Scientist: The starting design is a 73-residue minibinder against a head-tail adaptor protein from Bacillota.

Target sequence: MSVLERLWKDKMAVYRWEEQTINNITSSDEILVATDVKCQYSKGSLNDVGEDGAPNLVNSYTLFCGINTDIKEGDKVIVTQRNGKKITLIVGEGFPYTNHQEFNVKRSEKA

Starting design: NNFYANAYAWRRLMRLFDEILEEGGLSRKEIREMAERLLSEIRDRLSEEEIEEFRDVVEEFIELVEEERAANQ

Predicted complex (target, then binder):
């Protein structure tokens, strides 16, 4: 477990849609890719400055995880925060660094 | 209101820590100095409580780095 992973207080399960064709029947299912993965979920960020110079607030959430974590854009993750609360997120664009990676994420609002 | 919920500060700090790990060999004093320079850039966006938590995370990082170095001897 890397130094950065030891700082993070959240855990996640990662799910991915995969298609299969069996006997000429194509189906899709959500597959558990990884479980009990150290991560950090953070809400909010400072906005871009708009053309008129005013800051723009956008709903922007970030997910931090290890560089070797099997996660990619389009995945669904369920984060368990250290207080036990669970949050469902959809993984967006990722940004890899030497020792960690970051993802833009959105909260799943479907009930 | 709490530092863990401040994604901007977290992104800045995690990127700094990543650079420190990539550089290697930095002393605890050097790590603290780098962290304080970052804090001076962003402190107007943080509450006093968030500044305190920022510093606490930096100290935890230093402890983990030193543990890792000791384990690799």
């Amino acid at each position: 477990m890397s130094v950065l992973e030891r700082l993070w207080k959240d855990k996640m399960a990662v799910y991915r849609w995969e298609e299969q064709t069996i006997n000429n029947i194509t189906s899709s299912d959500e597959i558990l890719v990884a479980t009990d993965v150290k991560c950090q979920y953070s809400k909010g960020s400072l906005n871009d400055v708009g053309e008129d110079g005013a800051p723009n607030l956008v709903n922007s959430y970030t997910l931090f995880c290890g560089i070797n974590t099997d996660i990619k854009e389009g995945d669904k993750v369920i984060v368990t925060q250290r207080n036990g609360k669970k949050i469902t997120l959809i993984v967006g664009e990722g940004f890899p660094y030497t020792n960690h990676q970051e993802f833009n994420v959105k909260r799943s609002e479907k009930a | 209101n709490n530092f863990y919920a401040n994604a901007y500060a977290w992104r800045r700090l995690m990127r700094l820590f990543d650079e420190i790990l990539e550089e290697g060999g930095l002393s605890r004093k050097e790590i603290r100095e780098m962290a304080e320079r970052l804090l001076s850039e962003i402190r107007d966006r943080l509450s006093e409580e968030e500044i305190e938590e920022f510093r606490d995370v930096v100290e935890e990082f230093i402890e983990l780095v030193e543990e890792e170095r000791a384990a690799n001897q």

How does it sit?

Colleague: All structures and outcomes here are computed, and none is measured. The binder's first helix lies across the target's strands, around Q40, S42 and F64, and reaches the loop from Y97 to H100. Its third helix joins the first in covering the target's V3, L4 and L7, a hydrophobic patch on a short helix. The binder's opening loop runs beside target S42.

Scientist: The first round is E66->D, in the binder's third helix. E66 has no lasting contact with the target.

Colleague: It ranks about level with the start, which remains the working design. D66 makes no steady contact either, so shortening this acid probably matters little to the interface.

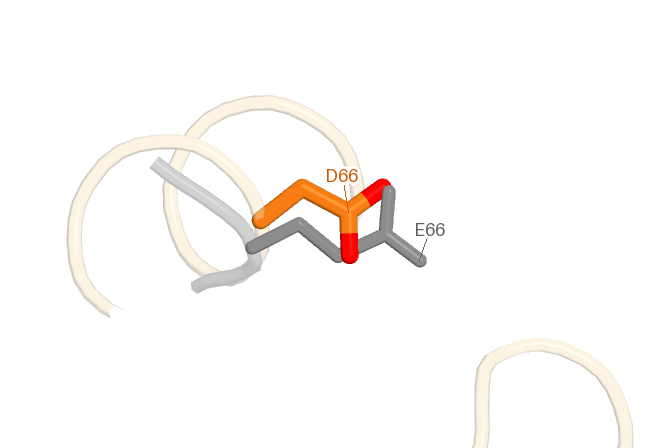
E66->D, with the old side chain gray and the new one orange; target residues, blue in the close-ups, are too distant to appear here. These views use one predicted model apiece and draw its polar contacts as dashes; the text counts only contacts that most of the models share.

Scientist: What about D18->E? In the first helix, D18 nestles against target T98, N99 and H100, hydrogen bonding to their backbone and to the side chains of N99 and H100.

Colleague: The rank hardly moves, and D18 stays. E18 keeps the bonds to N99 and H100, loses the one to T98's backbone, and reaches target L4 and Y97. The loop seems to accept a carboxylate at either length.

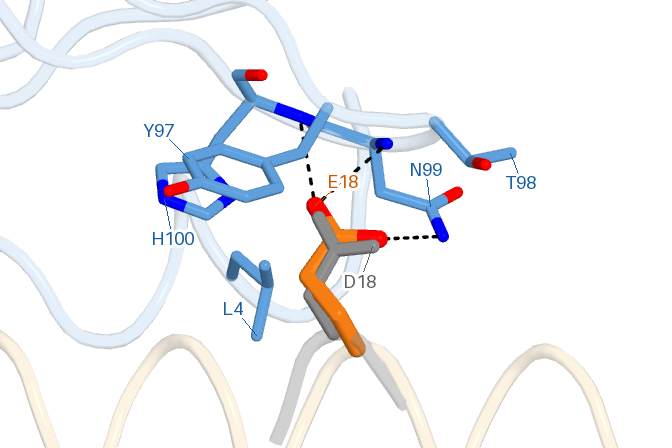
D18->E beside target L4 and the Y97 to H100 loop.

Scientist: Y4->G removes a side chain in the opening loop. The tyrosine rests on target Q40, and its backbone hydrogen bonds to S42.

Colleague: It scores about the same and is not kept. Glycine gives up the Q40 contact but retains the bond to S42, which needs no side chain. The ring apparently adds little in this design.

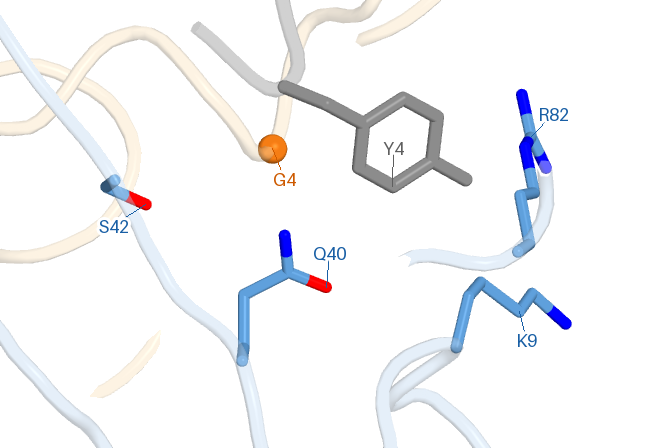
Y4->G near target K9, Q40 and S42.

Scientist: Next is F61->N/E68->M, both in the third helix. F61 covers target V3, L4 and L7, while E68 touches V3.

Colleague: That ranks far lower. M68 still meets V3, but N61 only grazes L4 and L7. A small polar amide is a poor cover for hydrophobic side chains, so I suspect position 61, though the paired substitutions leave that unproven.

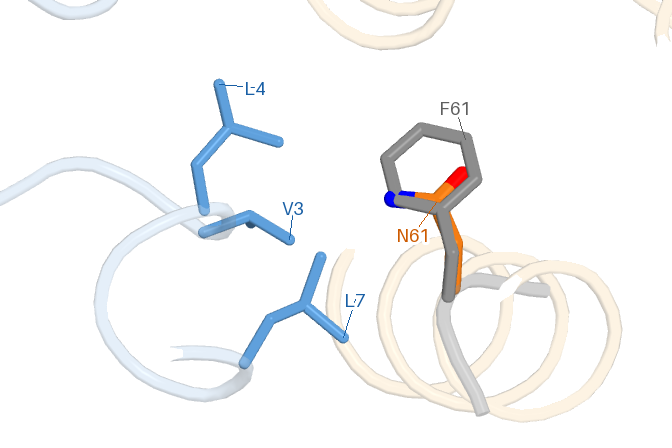
F61->N facing target V3, L4 and L7.

Scientist: And R15->Y? This first-helix arginine lies against target Y97, hydrogen bonds to it, and forms a salt bridge with E102.

Colleague: It scores below the working design. Y15 preserves both kinds of contact with Y97 but has no charge to offer E102. Binder R11 takes up that salt bridge and loses its packing on target T62 and F64. The positive charge seems better supplied from position 15.

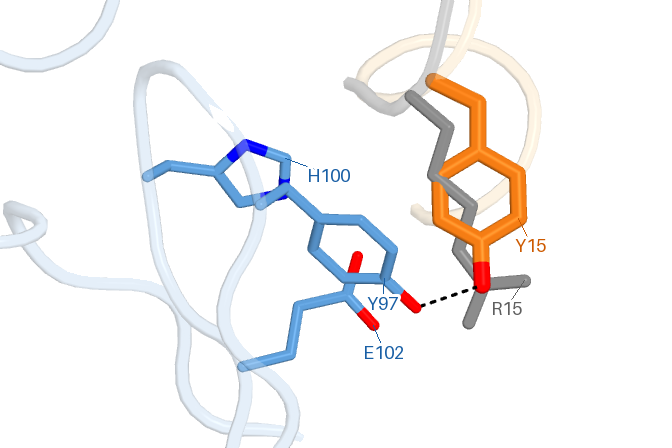
R15->Y with target Y97, H100 and E102.

Scientist: Y4->E puts an acid where the tyrosine meets target Q40 and bonds through its backbone to S42.

Colleague: The ranking is essentially unchanged, so Y4 remains. As with glycine, the backbone bond survives and the Q40 contact goes. The glutamate finds no steady partner, even with target K9 nearby.

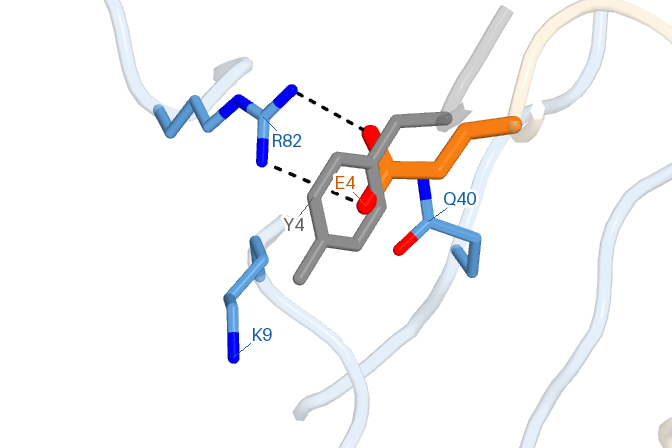
Y4->E near target K9, Q40 and R82.

Scientist: What happens with W10->L/M14->N in the first helix? W10 sits on target Q40 and F64, and M14 on W8 and F64.

Colleague: The pair ranks about even and is set aside. L10 covers the same residues as tryptophan, while N14 touches F64 and hydrogen bonds to W8. Binder R11 also gains a salt bridge to target D48. Smaller side chains appear to fit here, although one substitution could be offsetting the other.

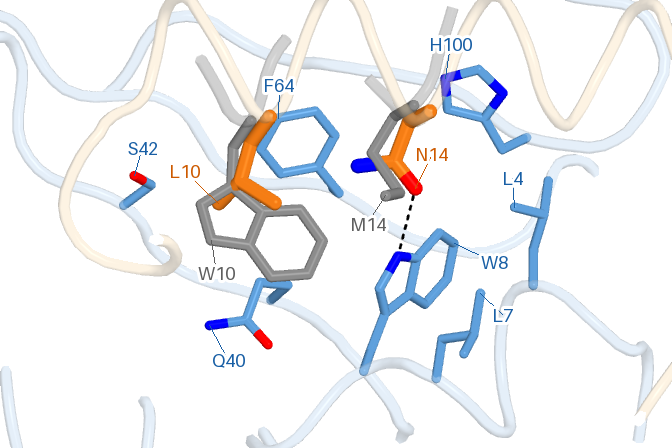
W10->L/M14->N around target W8, Q40 and F64.

Scientist: Now F17->Y/E22->M, in the same helix. F17 leans on target L4 and L7, and E22 lies against T98 with a hydrogen bond.

Colleague: This scores far below the working design. Y17 still contacts both leucines, and M22 touches T98 without the bond. Binder D18 loses its bond to the backbone of target H100, and binder F61 slips off L4. A hydroxyl may be unwelcome among the leucines, but either substitution could be responsible.

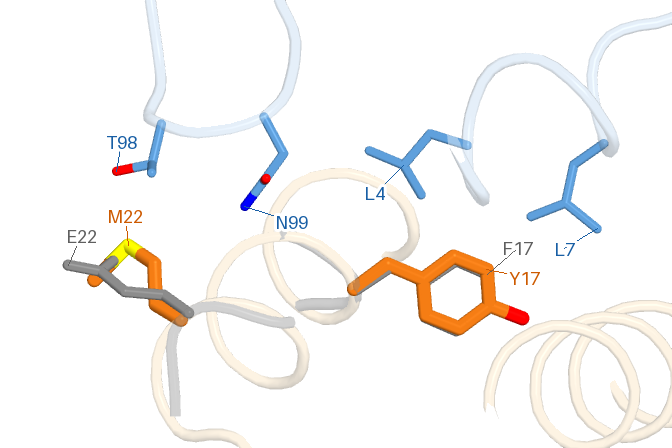
F17->Y/E22->M with target L4, L7, T98 and N99.

Scientist: D18->N swaps the acid for an amide, where the aspartate bonds along target T98, N99 and H100.

Colleague: It ranks lower. N18 hydrogen bonds only to N99, and the snug fit against the loop disappears. Both oxygens of a carboxylate can accept bonds from backbone NH groups, whereas asparagine replaces one with a donor. Since glutamate is tolerated, charge and accepting ability probably matter more than length.

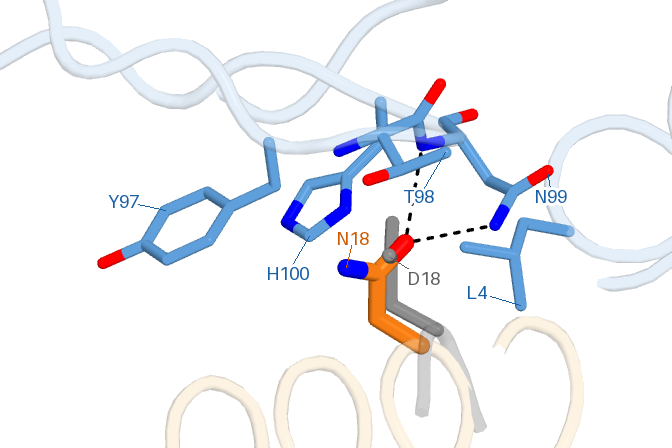
D18->N at the target's Y97 to H100 loop.

Scientist: How does L21->F/L64->T fare? From the first helix, L21 touches target V3, L4 and N99; from the third, L64 touches R6 and L7.

Colleague: It ranks much lower. F21 keeps V3 and N99 but misses L4, and T64 meets V3 and R6 but misses L7. Binder E22 also loses its bond to target T98. Together, the bulkier ring and shorter threonine seem to spoil the fit over the target's leucines, and I cannot divide the blame.

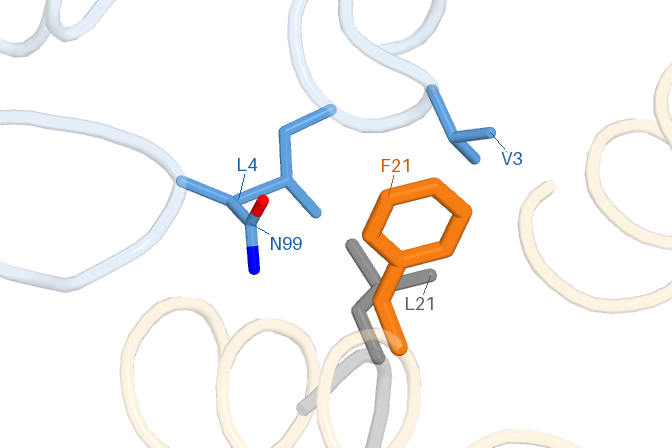
L21->F beside target V3, L4 and N99.

Scientist: Take R15->K/E68->A. R15 engages target Y97 and E102, and E68 rests on V3.

Colleague: The pair scores below the working design. K15 lies on Y97 with neither the hydrogen bond nor the salt bridge, and A68 scarcely reaches V3. Binder R11 again picks up E102. Charge alone may be insufficient at 15, with arginine's longer, branched end serving both partners, though the alanine could contribute to the drop.

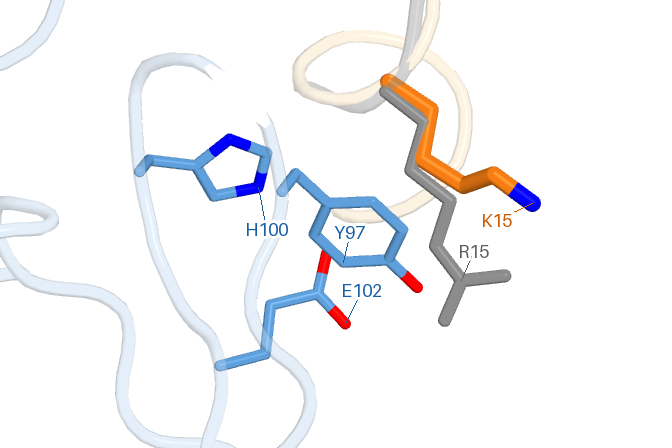
R15->K with target Y97, H100 and E102.

Scientist: Then comes A7->G/R45->K. A7, in the first helix, sits on target S42 and shares a backbone hydrogen bond with K43. R45, in the second, has no steady target contact.

Colleague: There is no real change in rank, and neither is kept. G7 only brushes target S42, K43 and G44, binder Y4 loses its bond to S42, and K45 stays clear of the target. The thinner contacts do not explain the level result.

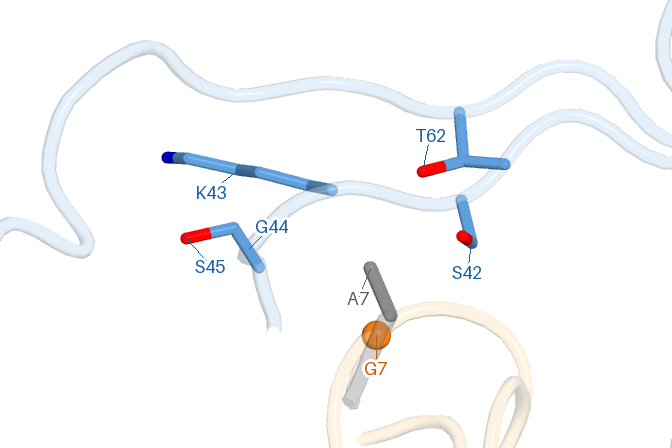
A7->G alongside target S42, K43 and G44.

Scientist: What of Y8->F/E60->N? Binder Y8 makes no regular target contact, while E60, in the third helix, touches target L7 and forms a salt bridge with K9.

Colleague: It scores on a par with the working design, which stands. F8 stays out of the interface, and N60 loses the salt bridge and hardly touches L7. That charge pair looks dispensable, perhaps because water competes for it.

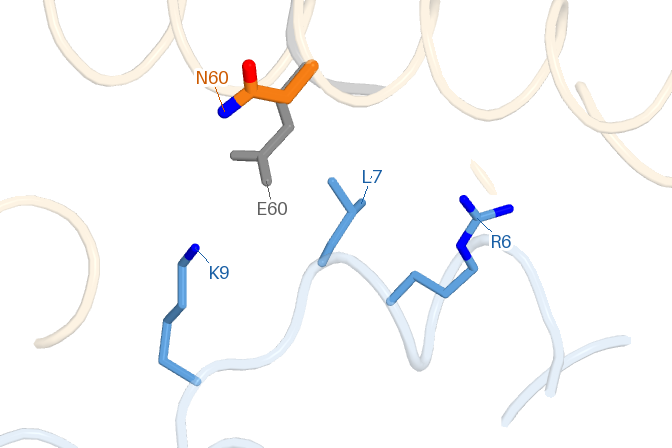
E60->N near target R6, L7 and K9.

Scientist: E22->D/E68->M alters the glutamate bonded to target T98 and the one resting on V3.

Colleague: It ranks about the same, so both glutamates stay. D22 touches T98 without a hydrogen bond, and M68 maintains the V3 contact. That makes F61->N the likelier culprit in its earlier pairing with M68. It also suggests that losing the T98 bond cannot by itself explain F17->Y/E22->M.

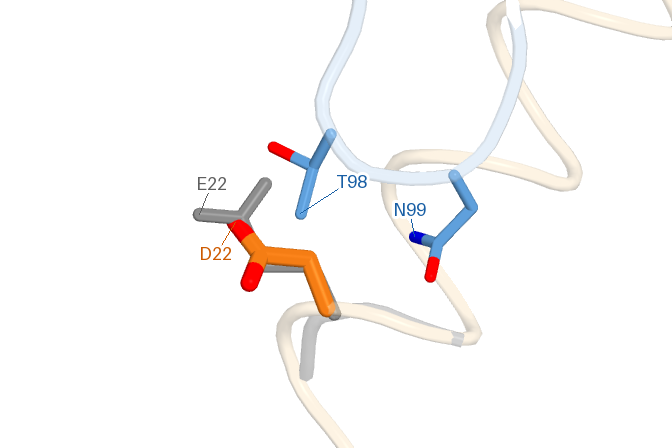
E22->D beside target T98 and N99.

Scientist: W10->F changes the aromatic ring lying on target Q40 and F64.

Colleague: It scores above the start and becomes the working design. F10 holds both contacts and adds target W8. Binder Y4 now touches target K9 and hydrogen bonds to the backbone of L7, while binder R11 packs against E102. The smaller ring may let this end of the binder settle closer. Leucine, tried only alongside N14, does not reach W8.

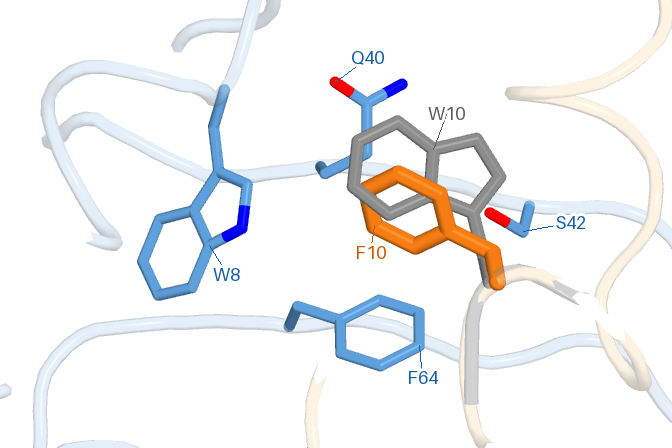
W10->F among target W8, Q40, S42 and F64.

Scientist: With F10 in place, what does E68->A do alone? The glutamate still rests on target V3.

Colleague: The rank holds steady, and E68 is retained. A68 makes only a glancing contact with V3, and binder L64 loses its own contact there. Position 68 appears to matter little, which points toward the lysine as the trouble in R15->K/E68->A.

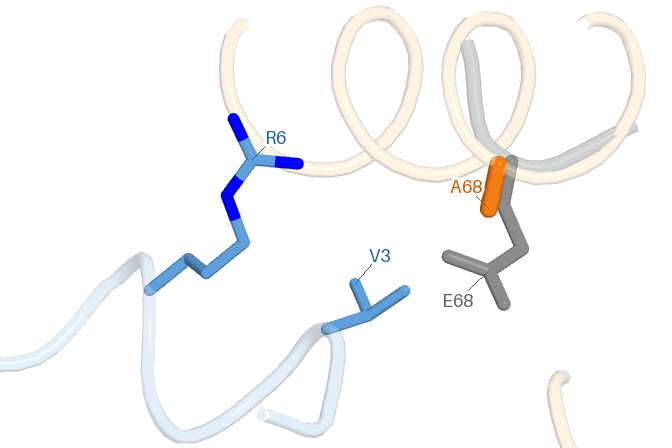
E68->A near target V3 and R6.

Scientist: Consider F17->Y/E22->N. F17 is on target L4 and L7, and E22 bonds to T98.

Colleague: It ranks lower than the working design. N22 hydrogen bonds to both T98 and N99, and Y17 stays on the leucines, but binder F61 again loses L4 and binder L64 loses V3. Both pairs containing Y17 fall, so its hydroxyl plausibly disturbs this hydrophobic cluster, although it is never tested alone.

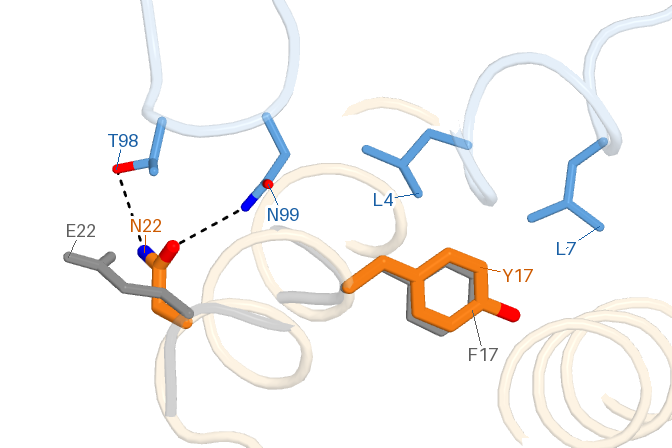
F17->Y/E22->N with target L4, L7, T98 and N99.

Scientist: And A5->D/R11->T? In the working design, A5 in the opening loop shares a backbone hydrogen bond with target K43, and R11 lies against F64 and E102.

Colleague: This ranks higher, and both substitutions join F10 in the working design. D5 packs against K43 without that bond, and T11 touches only F64. Binder A7 gains a backbone bond to target S42, and binder R15 now packs on E102. Removing a long arginine may give R15 room, and an acid may suit the nearby lysine, though no salt bridge appears there. Neither substitution can be credited separately.

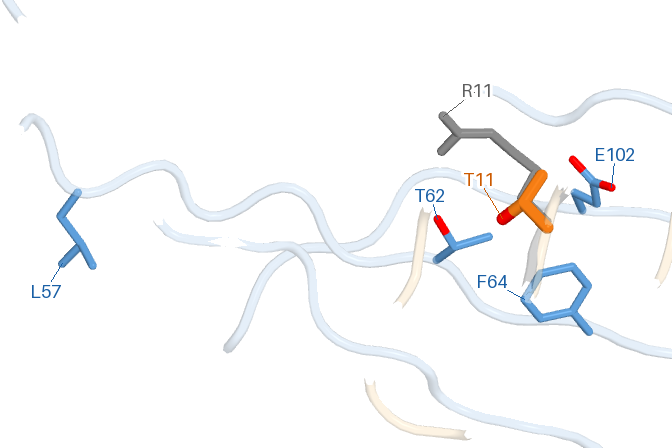
R11->T near target T62, F64 and E102.

Scientist: F10->W restores tryptophan in this new setting, where phenylalanine contacts target W8, Q40 and F64.

Colleague: It scores below the working design, so F10 stays. W10 keeps Q40 and F64 but misses W8, and binder Y4 loses its contacts with target L7, K9 and Q40. This mirrors the earlier round, supporting the idea that the larger ring hinders the neighboring loop's fit.

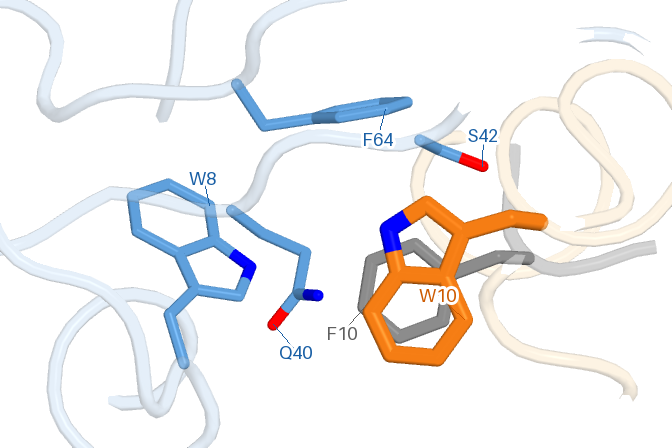
F10->W among target W8, Q40, S42 and F64.

Scientist: Which design is best overall?

Colleague: The one carrying A5->D/W10->F/R11->T. It ranks far higher than the start, and its interface is predicted with confidence.

Final design: NNFYDNAYAFTRLMRLFDEILEEGGLSRKEIREMAERLLSEIRDRLSEEEIEEFRDVVEEFIELVEEERAANQ

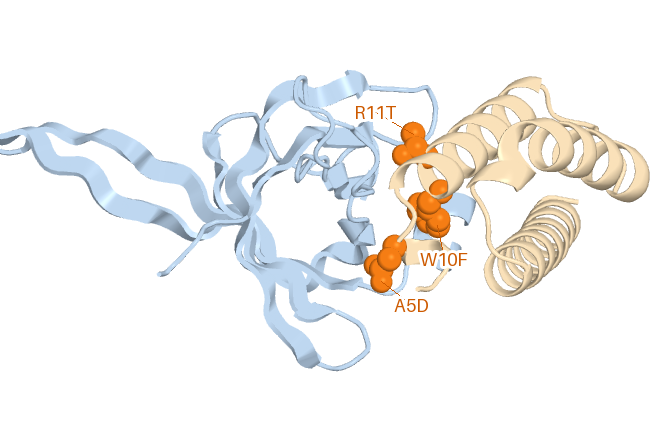
The final complex, with the target pale blue, the binder pale orange and the side chains changed from the start as orange spheres.

Scientist: So what does this target want from a binder?

Colleague: The predictions favor hydrophobic cover over target V3, L4 and L7, supplied by binder F17, L21, F61 and L64. Designs that add polarity or change the size of these side chains rank lower, though all that evidence comes from paired substitutions.

At binder position 18 they favor a carboxylate, aspartate or glutamate, for the target's T98 to H100 loop. At 15 they favor arginine, spanning target Y97 and E102. At 10, phenylalanine suits the surface around target W8, Q40 and F64, and D5 with T11 is favored as a pair. Binder positions 4, 22, 60, 66 and 68 look more forgiving in the settings tried.

For stronger predicted binding, avoid an amide at 18, tyrosine and probably lysine at 15, tryptophan at 10, and polar groups in the cluster covering the target's leucines.